The target was a DUF4240 domain-containing protein from Armatimonas sp., possibly a single domain of it.

Target sequence: MTREEFWQHIETTRLAAKNDPDAQCKQLKKYLKTLPDDELISFHTHFDALYAPTYRNDLWGAAYIINGGCSDDCFDYFRAWLIGRGQAAYEAALVSPDSLADVAEEEDCEQEELLSIAIGVWLKRHKKDWSDLEKDSPFPSTPNSDPGPAEWEEDDEESLTRLYPRLYEKFW

Starting binder sequence: GLEEQKKELLEIAEKIEKAAKKVKLTSSEYQEVFNVKIFADQLKAGEPEYVLNAKVIEDSPENFAEAKEAFEELLEALEEKAAQ

Structure prediction before any mutation:
């Protein structure tokens, strides 16, 4: 599976789901169940590669504004949601997190199921569970890196409005 | 009319799914068959808009004729592959 094919699956399912993250995962799962193992692994490999660079404090600030606070778990689910919005939204957000004002319509921009959707299909197909992956996993898992400097603070309206003017106006 | 075009598309989509089970698919062929499946499911549901190849398409004779040509090309390619 190429990166372009990965993004086309994301975009096709996003459009078919009318932007609903849960309905999108339902459509993706139907597709993923049809794939051989090497294509399932390839899907998750693309997801992992796109997911790793999103562990950034500037994206966390955007998630904080959108969701009205953002724990570590909330941020994990937000980063998955970002990938689920498609290539254009993903790339725009990596350049400027404030651009998410164009695609975030409601609070709780989270898509937990997407984190492991291909893995879940594989586990069910092979009658295995998560403990079986601890010993020998065909799925990559890139650890979080340094998220960079936090130039915003939770209780600091000045930094939030300066760094995220569009998101702040839309959600606060 | 549009109802006859929808019936034709659903028939071709079913043939594509059957042909795809008989051959080893490339990554791109898995994607093309998936796109056909999404479109067919929306036709069955009676949606006013359809998704094909990461695009929203309105129900019109022209759009359905284009979809039919694309479906027939995919089916032919899969059937030729099965005959090898």
């Amino acid at each position: 599976m190429t990166r372009e094919e990965f993004w086309q699956h994301i975009e096709t399912t996003r459009l078919a789901a009318k932007n609903d993250p849960d309905a999108q995962c339902k459509q993706l799962k139907k597709y993923l169940k049809t794939l051989p193992d090497d294509e399932l692994i390839s899907f998750h490999t693309h997801f992992d590669a796109l997911y790793a660079p999103t562990y950034r404090n500037d994206l966390w600030g955007a998630a904080y504004i959108i969701n009205g606070g953002c724990s570590d778990d909330c941020f994990d689910y937000f980063r998955a949601w970002l990938i689920g919005r498609g290539q254009a939204a993903y790339e725009a957000a990596l350049v400027s997190p404030d651009s998410l004002a164009d695609v975030a319509e409601e609070e709780d921009c989270e898509q937990e199921e997407l984190l492991s959707i291909a893995i879940g299909v594989w586990l069910k197909r092979h009658k295995k569970d998560w403990s079986d992956l601890e010993k020998d996993s065909p799925f990559p898992s890139t650890p979080n890196s340094d998220p960079g400097p936090a130039e915003w603070e939770e209780d600091d309206e000045e930094s939030l409005t300066r760094l995220y003017p569009r998101l702040y106006e839309k959600f606060w | 009319g549009l109802e006859e075009q929808k019936k034709e598309l659903l028939e071709i989509a079913e043939k594509i799914e059957k042909a795809a089970k008989k051959v080893k698919l490339t990554s791109s062929e898995y994607q093309e068959v998936f796109n056909v499946k999404i479109f067919a499911d929306q036709l069955k549901a009676g949606e006013p808009e359809y998704v094909l190849n990461a695009k929203v398409i309105e129900d019109s004779p022209e759009n359905f004729a284009e979809a039919k040509e694309a479906f027939e090309e995919l089916l032919e390619a899969l059937e030729e592959k099965a005959a090898q």

All structures were computed, and every binding outcome was judged from those modelled interfaces rather than measured.

In round 1, once Q31R and F34W were introduced into the binder's second helix, the predicted interaction weakened sharply. Q31 had lain against target E5, Q8 and H9, hydrogen-bonding to Q8 and the E5 backbone, while F34 rested on target T13 and Y31. The variant could not be placed reliably. Two larger side chains may have crowded the interface, although neither was tested alone.

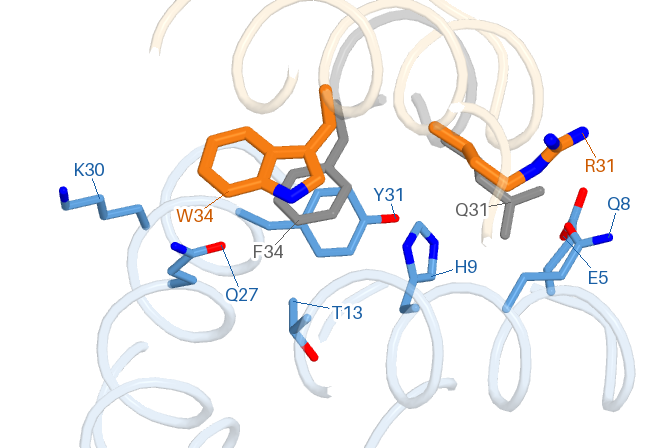
Q31R and F34W near target E5, Q8, H9, T13 and Y31, with old side chains gray, new ones orange and target residues blue. Dashes in these pictures mark polar contacts in a single prediction; the text follows the consensus of the predictions, so the two can differ.

In round 2, F34I alone greatly reduced predicted binding and left no dependable model of the complex. In the starting design, the smaller, branched isoleucine apparently could not replace the ring's contacts with target T13 and Y31.

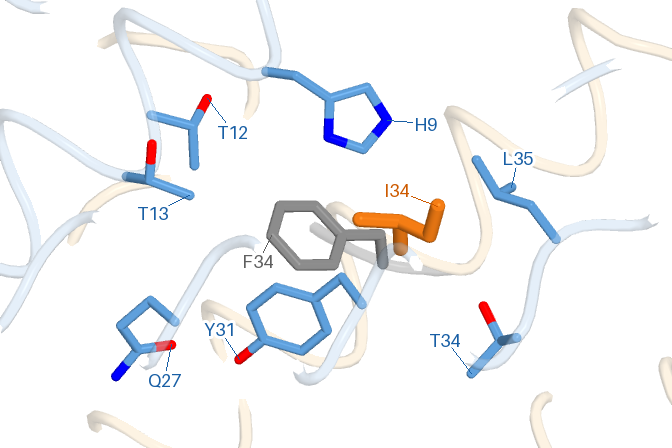
F34I near target H9, T13, Y31 and L35.

Round 3 compared Q31L plus I38V with the running best, and the predicted advantage went to the variant. L31 lost the glutamine's hydrogen bonds but still lay against target E5, Q8 and H9, whose side-chain carbons can support a nonpolar partner. Also on helix 2, I38 had only grazed target A16 and Q27, whereas the shorter V38 settled against T12. Either mutation could have supplied the gain, and both were carried forward.

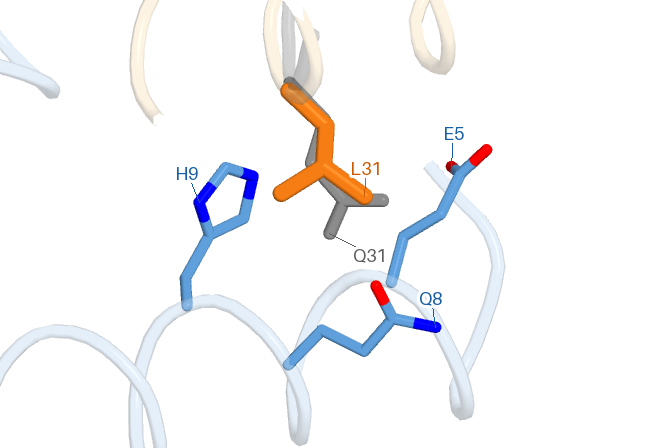
Q31L beside target E5, Q8 and H9.

Once L31F and F34Y were introduced in round 4, the modelled interaction became far weaker, and its geometry was uncertain. L31 had covered target E5, Q8 and H9, and F34 had met target T13 and Y31. As in round 1, enlarging both positions together may have exceeded the available space.

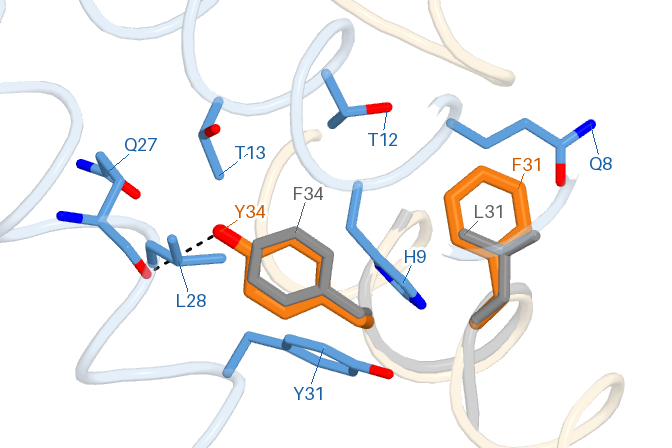
L31F and F34Y near target Q8, H9, T13 and Y31.

In round 5, V56E cut predicted binding severely. V56, on the binder's second strand, had made a hydrophobic contact with target L15, and the variant found no reliable binding position. A carboxylate was probably a poor partner for leucine, which offers nothing to offset the cost of shielding a charge from water.

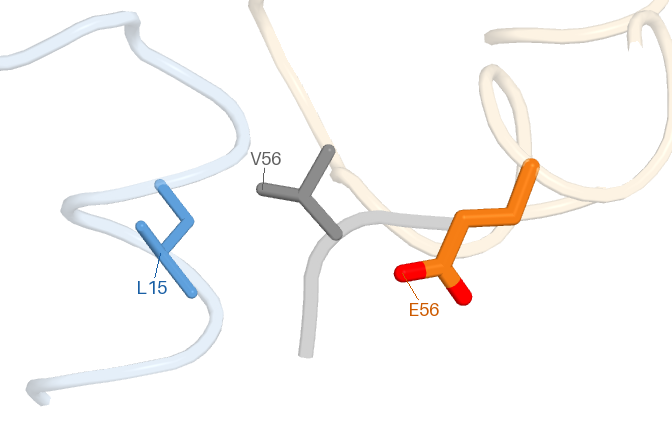
V56E laid onto the earlier design's pose, beside target L15.

Round 6 set F34I against the running best, which now carried L31 and V38, and the prediction favored the variant. Where F34 had touched target T13 and Y31, I34 contacted target H9, Y31 and L35. Binder S27 also traded a hydrogen bond to target E5 for one to the M1 backbone. The contrast with round 2 suggested that isoleucine's fit depended on the residues one helical turn to either side. F34I was retained.

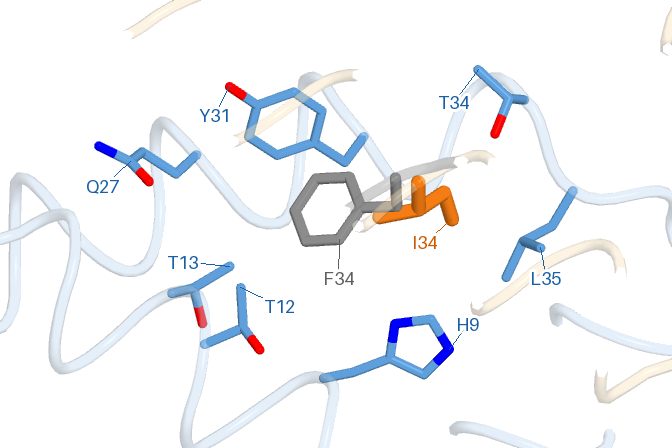
F34I among target H9, T12, T13, Y31 and L35.

Once K37Q and E58P were introduced in round 7, the predicted interaction deteriorated greatly, and no trustworthy complex emerged. K37, on helix 2, had leaned on target Y31, while E58, on strand 2, had no stable target contact. Proline lacks a backbone amide hydrogen and may have disrupted the strand, but its effect was not isolated.

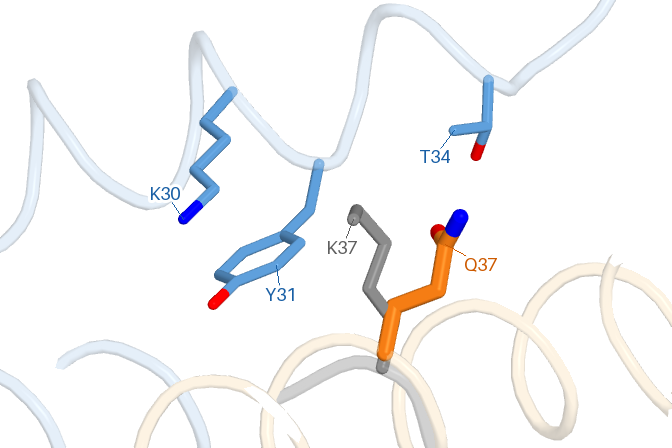
K37Q laid onto the earlier design's pose, near target K30, Y31 and T34.

In round 8, K37Q with D59A reduced predicted binding. Q37 preserved the lysine's contact with target Y31, and loop position 59 made no lasting contact as either aspartate or alanine. The contacts did not explain the decline.

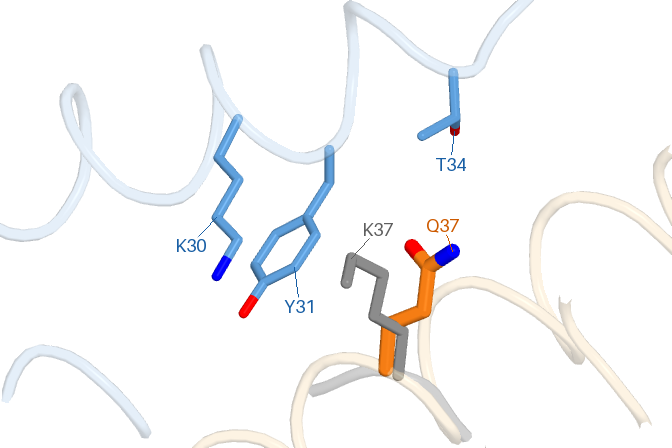
K37Q near target K30, Y31 and T34.

Round 9, comparing A77E with the running best, was roughly a tie in predicted binding. Neither side chain at this helix 3 position engaged the target, consistent with a site that could accept a charge. The mutation was not kept.

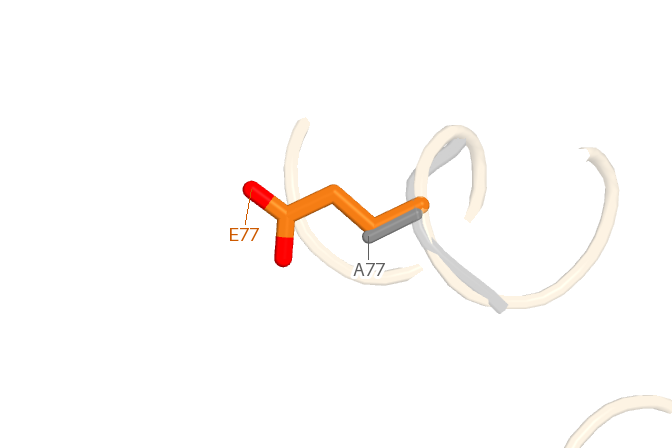
A77E, with no target residue close enough to be drawn.

Once V56E was introduced in round 10, now alongside I34, the computed interaction again weakened drastically. The binder could not be positioned with confidence, reinforcing the inference that target L15 needed a nonpolar partner such as valine.

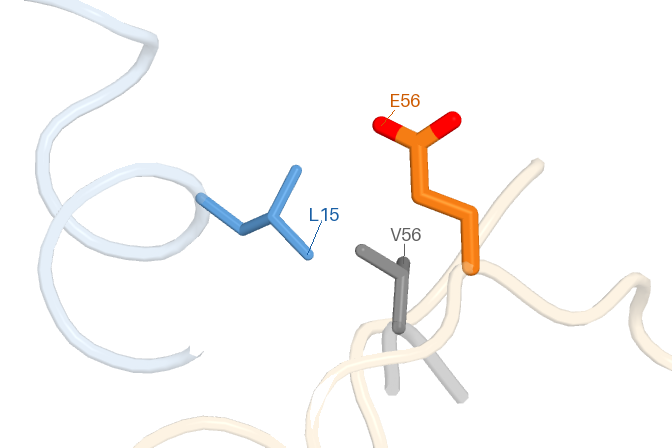
V56E beside target L15.

In round 11, E47Q sharply reduced predicted binding and left the arrangement of the two chains unresolved. E47, in a binder loop, had formed a salt bridge with target K18. Because glutamine is similar in size but neutral, the loss pointed to the negative charge as the important feature.

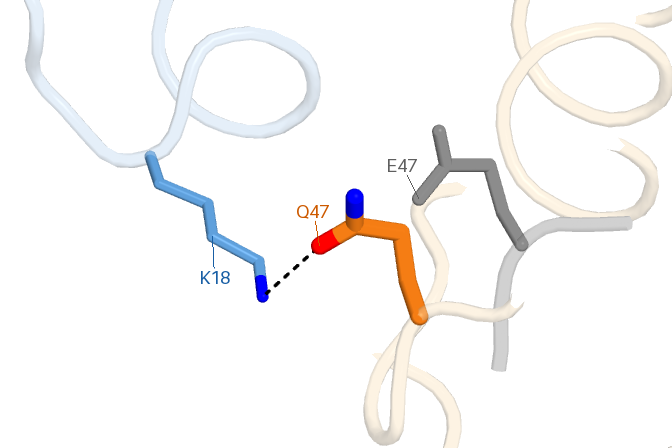
E47Q beside target K18.

Round 12 compared Y50V plus A82L with the running best, which held a large predicted advantage. Neither Y50 on strand 1 nor A82 on helix 3 had consistently touched the target, so lost contacts did not explain why the variant had no reliable placement. One possibility was that Y50 helped position neighboring binder V51, which had rested on target T12, L15 and A16.

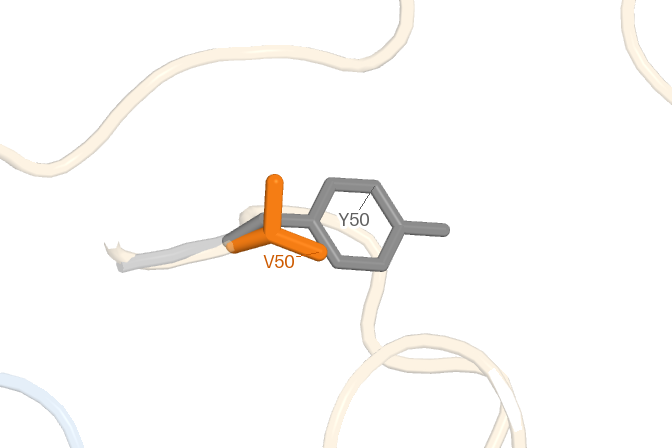
Y50V laid onto the earlier design's pose, with no target residue close enough to be drawn.

Once K37Q and P48E were introduced in round 13, the predicted interaction strengthened. Q37 kept the contact with target Y31, loop position 48 had no persistent contact before or after, and binder A54 lost its backbone hydrogen bond to target T12. These contacts did not account for the gain. Replacing proline may have relaxed the loop beside binder E47, but K37Q had given different outcomes with different partners, and neither mutation was tested alone. Both were carried forward.

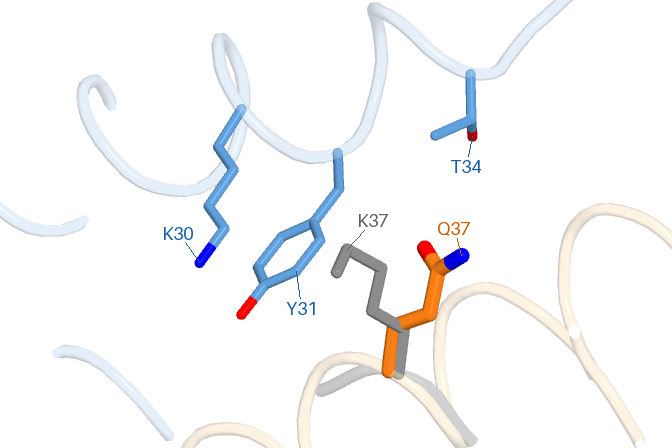
K37Q near target K30, Y31 and T34.

In round 14, V38F lowered predicted binding substantially. V38 had sat against target T12 and Y31, whereas F38 reached target T13, Q27 and Y31. Meanwhile, binder S28 lost its backbone hydrogen bond to target E5, binder I34 left target L35, and binder Q37 left target Y31. These losses along helix 2 suggested that the bulky ring had displaced it.

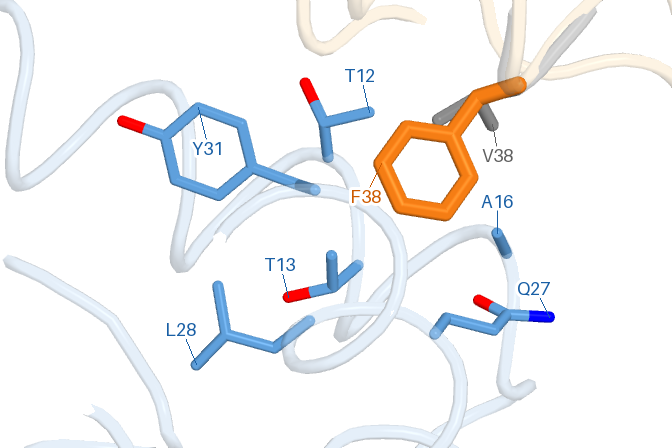
V38F near target T12, T13, Q27 and Y31.

Round 15 set S27R plus V56A against the running best, and the prediction strongly favored the running best. S27, on helix 2, had hydrogen-bonded to target E39 and the M1 backbone, and V56 had covered target L15. The variant yielded no credible binding geometry. Arginine may have been too long for the serine's site, or alanine too short to reach L15.

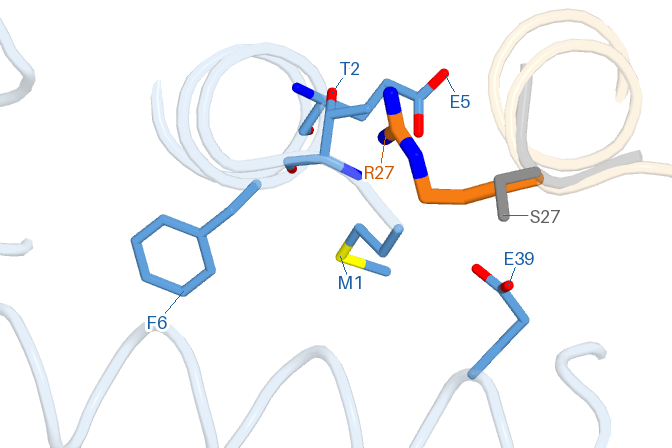
S27R laid onto the earlier design's pose, near target M1, E5 and E39.

The best design overall came from round 13 and carried Q31L, F34I, K37Q, I38V and P48E. Its interface was modelled with confidence, and its predicted binding was far better than that of the starting design.

Final binder sequence: GLEEQKKELLEIAEKIEKAAKKVKLTSSEYLEVINVQVFADQLKAGEEEYVLNAKVIEDSPENFAEAKEAFEELLEALEEKAAQ

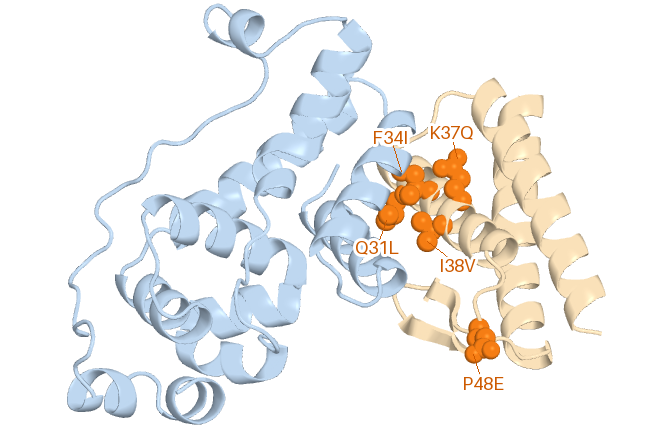
The whole final complex, with the target pale blue, the binder pale orange and side chains that differ from the start as orange spheres.

Overall, the predictions favored a combination of compact aliphatic side chains along binder helix 2: L31 against target E5, Q8 and H9, I34 against target H9, Y31 and L35, and V38 against target T12 and Y31. Binder Y30 added contacts with target L35 and P36, and binder Q37 with target Y31. On the strands, V51 covered target T12, L15 and A16, and position 56 appeared to need a nonpolar partner for L15.

Polar contacts completed the favored interface. The small binder S27 hydrogen-bonded to target M1 and E39, the S28 backbone bonded to target E5, and acidic D41 and E47 paired with target K30 and K18, respectively. Of these, only E47 was tested alone. The predictions argued against neutralizing position 47, placing an acid at 56, putting a large ring at 38, or enlarging 31 and 34 together. Proline at 58 and the loss of Y50 also warranted caution, although each was tried only alongside another mutation.